Researcher: The target is a profilin from Sordariomyceta: MKNLASILNATGAAVDKAHAEGVHVNSERYVVTKIDERSMYCRQGKTGIVVVKTKQAILVGHYPEHVQAGNAAQTVEALADYLIKVGY
The starting binder is a nanobody, numbered sequentially along its chain: EVQLVESGGGLVQAGESLRLSCAASGSDYTFSRMGWYRQPPGKQREGVAAINIYGDTEYAESVKGRFAISKANAKNTVYLQMNSLRPEDTAVYYCKVTYRFQEYWGQGTQVTVSS

Backbone model:
């Protein structure tokens, strides 16, 4: 997880590489489906990871097959919104 | 539905200042990026300034040192302070915000700078 913040801060070529090669979390490869300066959504089959960087924290939510990616993203993004508003 | 309302445009003389405001309503979102674009008469829309949630700012080279972007987090409002205005700054100025990979645009406010 230590490199997730650097990937989120990445620019053009680094973002392209993440899309092409995926990212590794605990030695498992995930396909990057969306990424910007704050958020990265990754998938491995029907499971995935939602990563959201706040001002002082990186939130990581793994979701199992039974949870839709969009619902997982909403949960993590809503928590991130709250943390940013209170200064985190 | 996110609604963006720009204000503060108008007609000014070269060398004067204006401050644009863009207030977002219809959500409690913390936007990942807020910024200003402009479309000069007969030209394509171009980026002017942007600010992210971390406070990092970006400016078009033509406005560096004259324009300053800022935001009020509690109000979901972004501002553009435009100093030392020039006739070439004449354009419709648009607010743009981004949340969860979606872009939202305002309807624009006219800024006209006469010599």
């Amino acid at each position: 997880m230590k490199n997730l913040a650097s990937i989120l801060n990445a620019t053009g070529a680094a973002v392209d590489k993440a899309h092409a090669e995926g990212v590794h979390v605990n030695s498992e490869r995930y396909v990057v489906t969306k990424i910007d300066e704050r958020s990265m959504y990754c998938r491995q089959g029907k499971t995935g990871i939602v990563v959201v960087k706040t001002k002082q924290a990186i939130l990581v939510g793994h979701y199992p097959e039974h949870v839709q990616a969009g619902n997982a993203a909403q949960t993590v993004e809503a928590l991130a919104d709250y943390l940013i508003k209170v200064g985190y | 539905e996110v609604q963006l309302v720009e204000s503060g445009g108008g007609l000014v003389q070269a060398g004067e200042s204006l401050r644009l405001s863009c207030a977002a309503s219809g959500s409690d979102y913390t936007f990942s990026r807020m910024g200003w674009y402009r479309q000069p008469p007969g030209k394509q829309r171009e980026g002017v300034a942007a600010i992210n949630i971390y406070g990092d700012t970006e400016y078009a080279e033509s406005v560096k040192g004259r324009f300053a972007i800022s935001k009020a987090n509690a109000k979901n409002t972004v501002y553009l302070q435009m100093n030392s205005l020039r006739p070439e700054d004449t354009a419709v100025y648009y607010c743009k915000v981004t949340y969860r990979f979606q872009e939202y645009w305002g309807q624009g406010t006219q800024v006209t700078v006469s010599s």
What does the site look like?

Modeller: The target offers helical residues E77, A78, D81, I84 and K85, strand residues K34, I35, S39, Y41 and K53, and loop residues D36, E37, R38, T54 and K55. Every structure and binding effect here is calculated, not measured. Each round is compared with the reference, the best design so far.

Researcher: What does T30→I + Y99→R do to the starting binder?

Modeller: Predicted binding is stronger, and this becomes the reference. In CDR1, I30 gives up threonine's hydrogen bond to the backbone of target D81, keeps the packing on D81 and I84, and reaches K85. In CDR3, R99 turns a hydrogen bond with D81 into a salt bridge, though it sits near the target's like-charged R38. Binder R100 loses its hydrogen bond to Q74. Either the added nonpolar surface or the charge pairing could account for the gain.

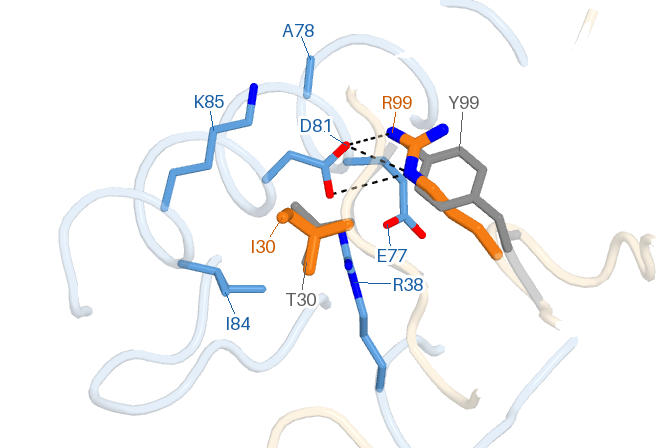
T30→I + Y99→R, with old side chains gray, new ones orange, and target residues, including R38, D81, I84 and K85, blue. Each close-up shows one of several predicted models, with close polar atoms joined by dashes; the text follows the consensus of the predictions, so the two can differ.

Researcher: And Y29→M, in CDR1?

Modeller: It underperforms in silico. Y29 only grazes target D81, yet the methionine variant has no reliable pose. So faint a contact doesn't explain the loss.

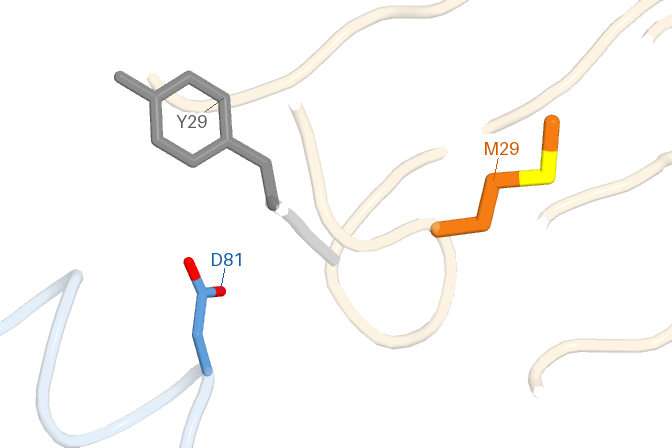
Y29→M laid onto the reference pose, beside target D81.

Researcher: What about Y29→K + I53→L?

Modeller: This is expected to be a much stronger binder and takes over as the reference. K29 has no lasting target contact, while L53 in CDR2 rests on I84 as isoleucine did. The pose shifts: binder R100 leaves A73, regains Q74 and forms a salt bridge with D81. Binder I30 loses its backbone hydrogen bond to R38, and R99 is no longer close to that positive charge. Better charge pairing may explain the gain, but neither mutation can be credited alone.

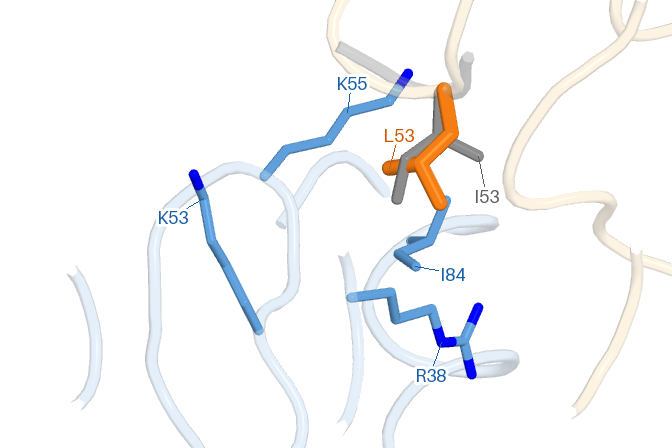
I53→L with target R38, K53, K55 and I84.

Researcher: How does S32→L fare?

Modeller: The calculation strongly disfavors it. The small CDR1 serine lies against target R38, and leucine yields no dependable pose. There may be too little room for a branched side chain beside that loop.

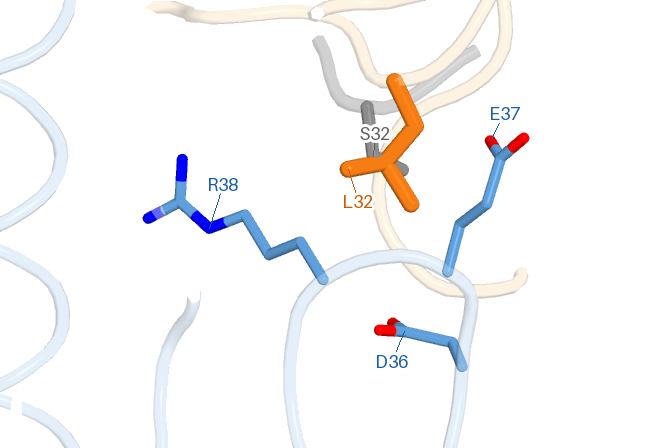
S32→L beside target D36, E37 and R38.

Researcher: What happens with Y54→N, in CDR2?

Modeller: Predicted binding is much weaker. Y54 hydrogen-bonds to the backbone of target K53 and packs against K53 and K55, whereas the asparagine variant cannot be placed with confidence. Asparagine can form hydrogen bonds, but probably lacks the reach and the flat surface that suit lysine's long carbon chain.

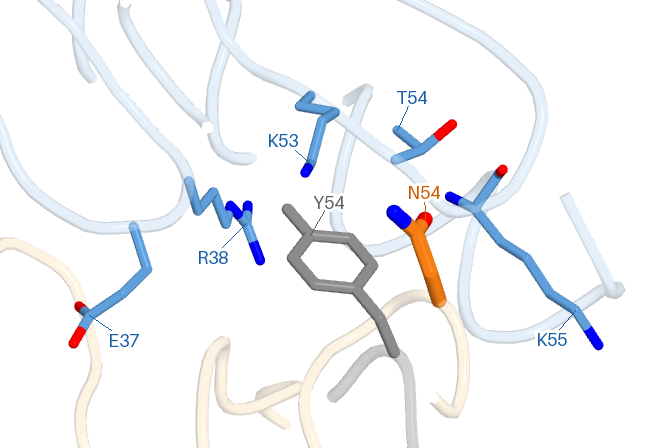
Y54→N near target K53, T54 and K55.

Researcher: And I30→V + F101→L?

Modeller: The pair is predicted to be very damaging. I30 covers target D81, I84 and K85, while F101 in CDR3 nestles against K34, I35, D36, S39 and Y41. Both replacements are hydrophobic but smaller, and no trustworthy pose emerges. Either patch could be left underfilled.

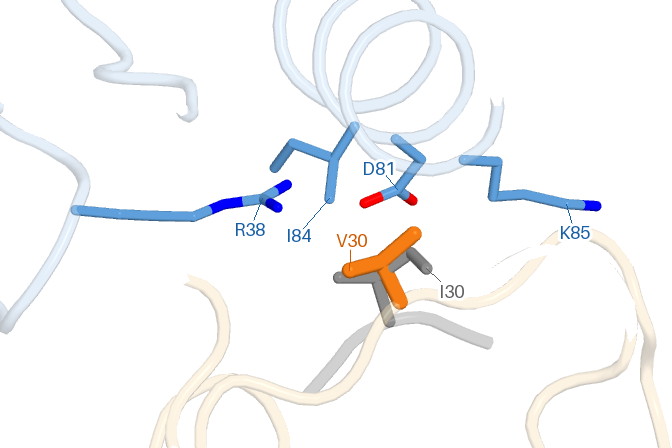
I30→V with target R38, D81, I84 and K85.

Researcher: What comes of D28→N + S32→G?

Modeller: That CDR1 variant is expected to be a weaker binder. D28's backbone hydrogen bond to target K85 dwindles to a faint touch, and G32 only brushes E37 where serine packed on R38. Binder I30 also loses K85, and R33 loses its salt bridge to E37. The loop seems to loosen, perhaps through glycine's flexibility or the missing negative charge.

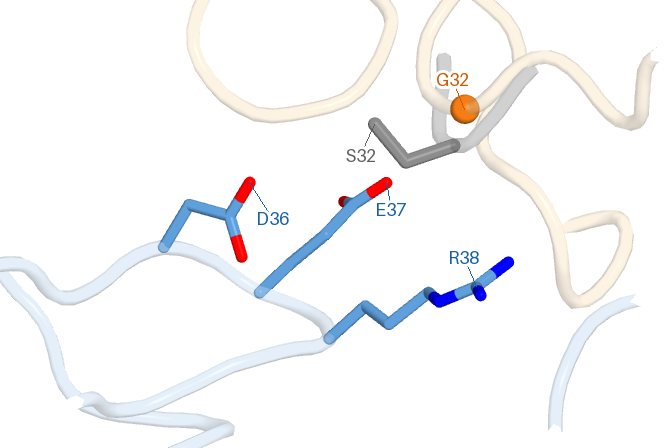
S32→G next to target D36, E37 and R38.

Researcher: How about S32→Y + R33→N?

Modeller: It underperforms badly in silico, with no credible pose. Tyrosine puts a large ring where serine meets target R38, and neutral asparagine cannot reproduce the R33 salt bridge with E37. Crowding and lost charge are both plausible causes.

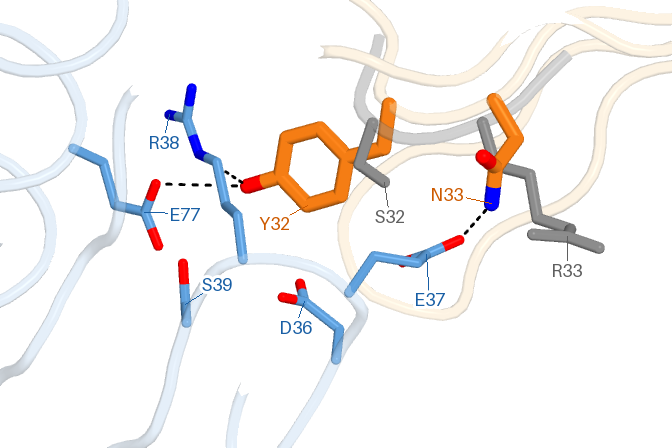
S32→Y + R33→N near target D36, E37, R38 and S39.

Researcher: And R33→G by itself?

Modeller: Predicted binding becomes far weaker. The salt bridge to target E37 disappears, glycine makes no stable contact, and binder D56 now lies near E37, negative against negative. This suggests that the arginine is an important counter-charge for that acidic loop.

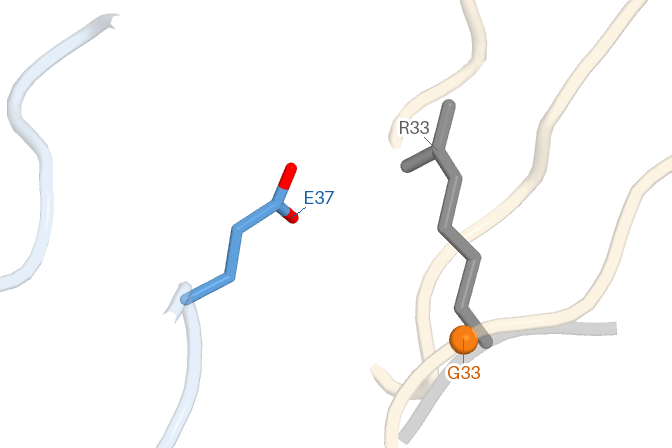
R33→G opposite target E37.

Researcher: What does F101→W do?

Modeller: It is heavily disfavored by the calculation. Tryptophan is still aromatic, but the variant has no convincing pose. The patch that phenylalanine occupies, around target I35, S39 and Y41, may not accommodate a double ring.

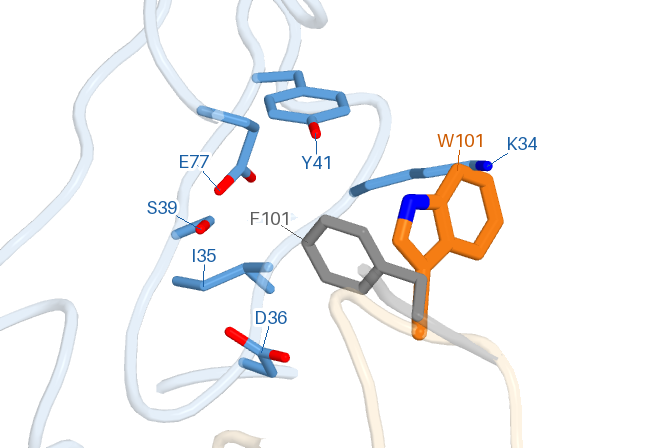
F101→W laid onto the reference pose, with target K34, I35, D36, S39 and Y41.

Researcher: What about L53→S + F101→L?

Modeller: A much weaker binder is expected, and its placement is uncertain. Serine removes the hydrophobic side chain that meets target I84, and leucine removes the flat ring beside Y41. Both plausibly cost packing, but their shares can't be separated.

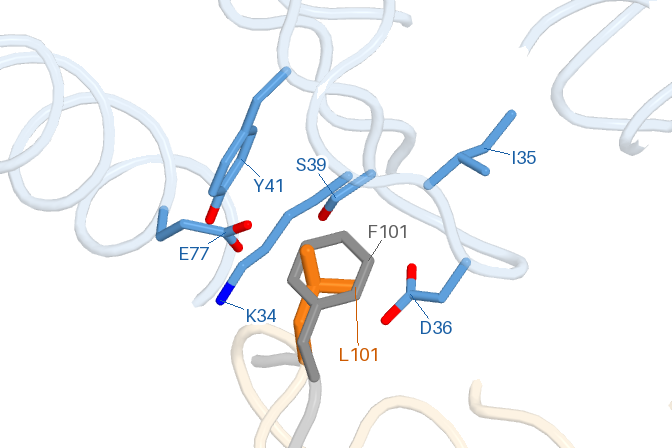
F101→L among target K34, I35, D36, S39 and Y41.

Researcher: And R33→N + F101→Y?

Modeller: Together they are predicted to be severely damaging, and no reliable pose results. Asparagine removes the charge facing target E37, while tyrosine adds a hydroxyl to the ring near I35 and Y41. Given R33→G, the lost arginine might suffice, so this says little about tyrosine.

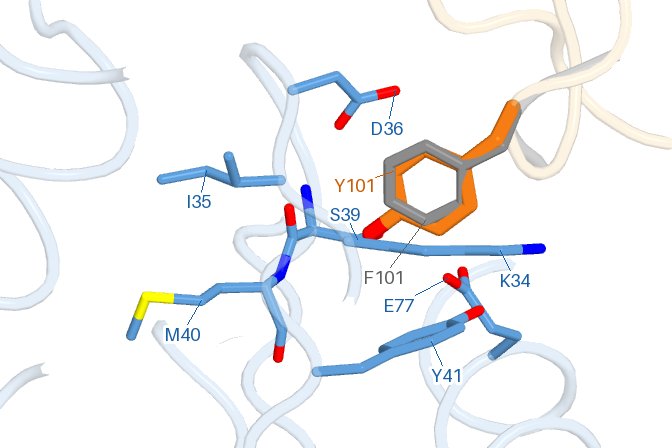
F101→Y laid onto the reference pose, with target K34, I35, D36, S39 and Y41.

Researcher: How does N52→P + Y54→S turn out?

Modeller: This CDR2 pair falls far below the reference in silico. Proline barely reaches target E37, to which N52 hydrogen-bonds, and serine keeps none of tyrosine's hold on K53 and K55. The pose moves, separating binder L53 from I84 and R100 from Q74. Proline may distort the loop, though losing the ring could be enough.

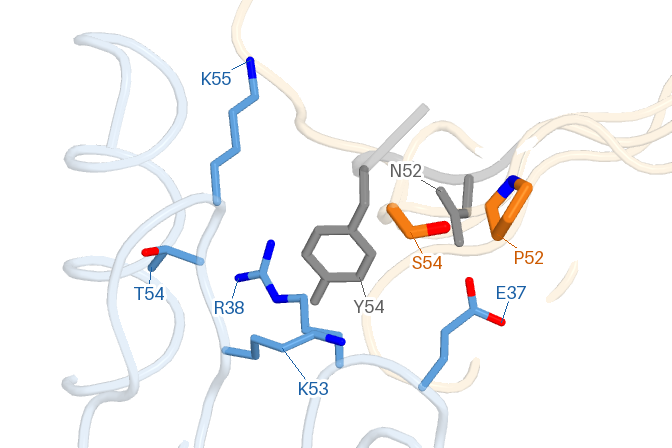
N52→P + Y54→S with target E37, R38, K53, T54 and K55.

Researcher: What about S32→E + Y54→T?

Modeller: Predicted binding is considerably weaker, with no well-defined pose. Glutamate might pair with target R38, but it is bulkier than serine and close to acidic D36 and E37. Threonine, like the other short replacements for Y54, probably cannot span K53 and K55.

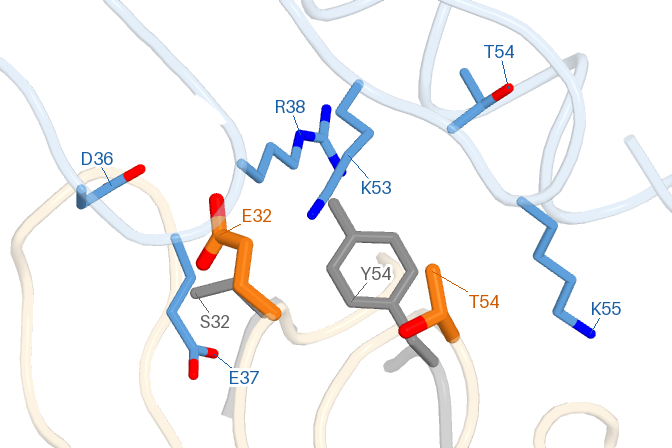
S32→E + Y54→T near target D36, E37, R38, K53 and K55.

Researcher: And L53→F + F101→Y?

Modeller: The calculation disfavors this by a wide margin and settles on no clear pose. Phenylalanine may be too bulky against target I84, or the tyrosine hydroxyl may fit poorly near I35 and Y41. Neither is tested alone.

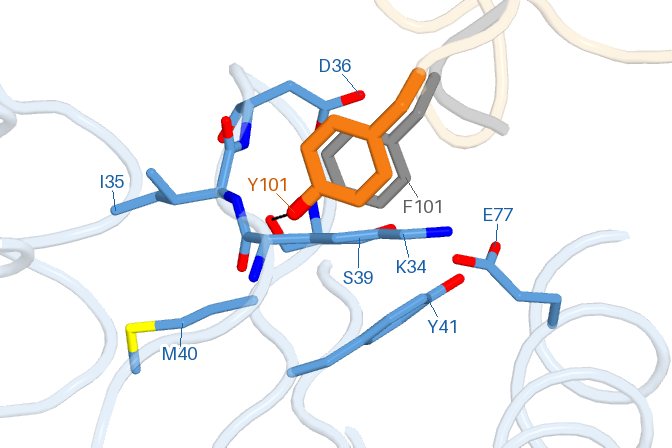
F101→Y beside target K34, I35, D36, S39 and Y41.

Researcher: What is the effect of I30→L + R33→T?

Modeller: It is expected to be a far weaker binder, without a dependable pose. Leucine moves the branch point of the side chain lying on target D81, I84 and K85, and threonine offers E37 no charge. The lost salt bridge fits the other R33 results, leaving leucine's role open.

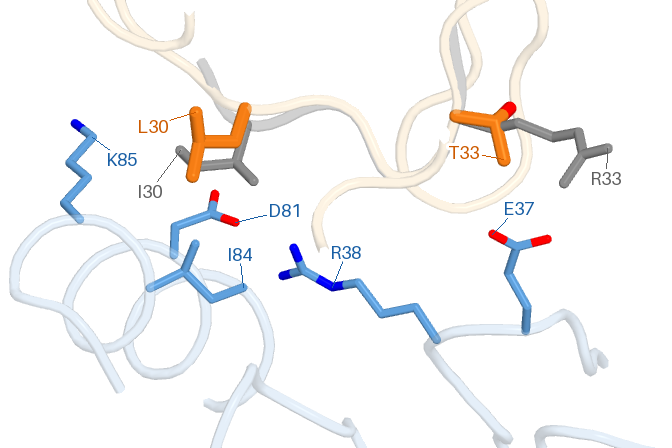
I30→L + R33→T laid onto the reference pose, with target E37, R38, D81, I84 and K85.

Researcher: And T57→I, in CDR2?

Modeller: It outperforms the reference in silico and is carried forward. Neither side chain makes steady contact with the target, but binder Y54 now also packs on target T54. The effect is presumably indirect, perhaps through the way CDR2 is held.

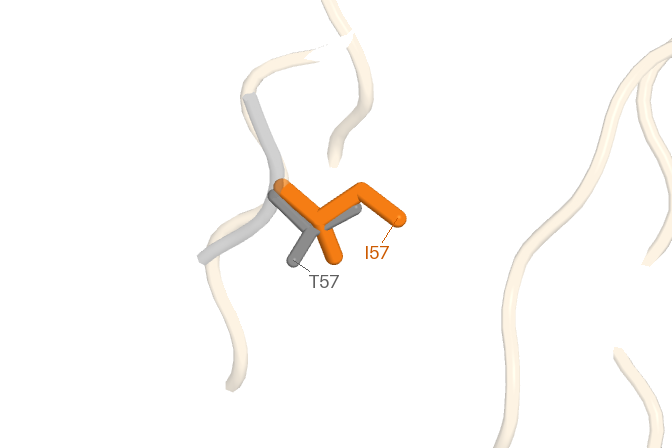
T57→I, with no target residue close enough to be drawn.

Researcher: Which design comes out best overall?

Modeller: The one carrying Y29→K + T30→I + I53→L + T57→I + Y99→R. Its predicted binding is much stronger than the starting design's, with moderate confidence in the interface.
Its sequence is: EVQLVESGGGLVQAGESLRLSCAASGSDKIFSRMGWYRQPPGKQREGVAAINLYGDIEYAESVKGRFAISKANAKNTVYLQMNSLRPEDTAVYYCKVTRRFQEYWGQGTQVTVSS

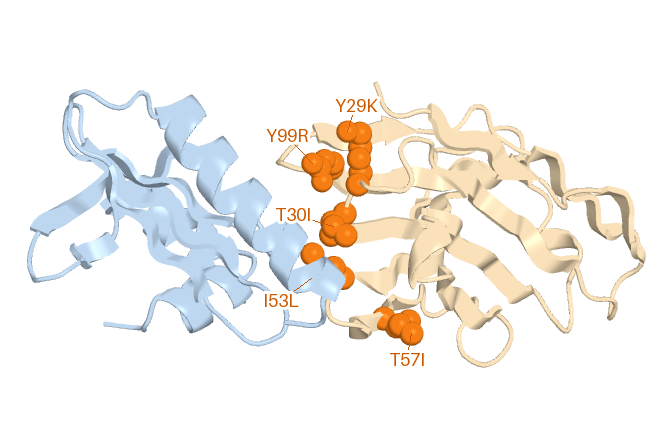
The final complex, target pale blue and binder pale orange, with side chains that differ from the start as orange spheres.

Researcher: So what does this target want from a binder?

Modeller: The predictions favor positive charges facing its acids: binder R33 at E37, and R99 and R100 at D81. They favor medium-sized aliphatic side chains, I30 and L53, around target I84, although those arrive in paired mutations. Two binder rings look important: Y54 along K53, T54 and K55, and F101 against the patch around I35 and Y41. Binder S32 suits the space beside R38, while N52 and the D28 backbone supply hydrogen bonds to E37 and K85. K29 and I57 belong to favored variants without steadily touching the target.

The clearest things to avoid, judging by single mutations, are removing the arginine at 33, enlarging serine 32, shortening tyrosine 54 and putting tryptophan at 101. Methionine at 29 is also disfavored, as is every pair that replaces F101.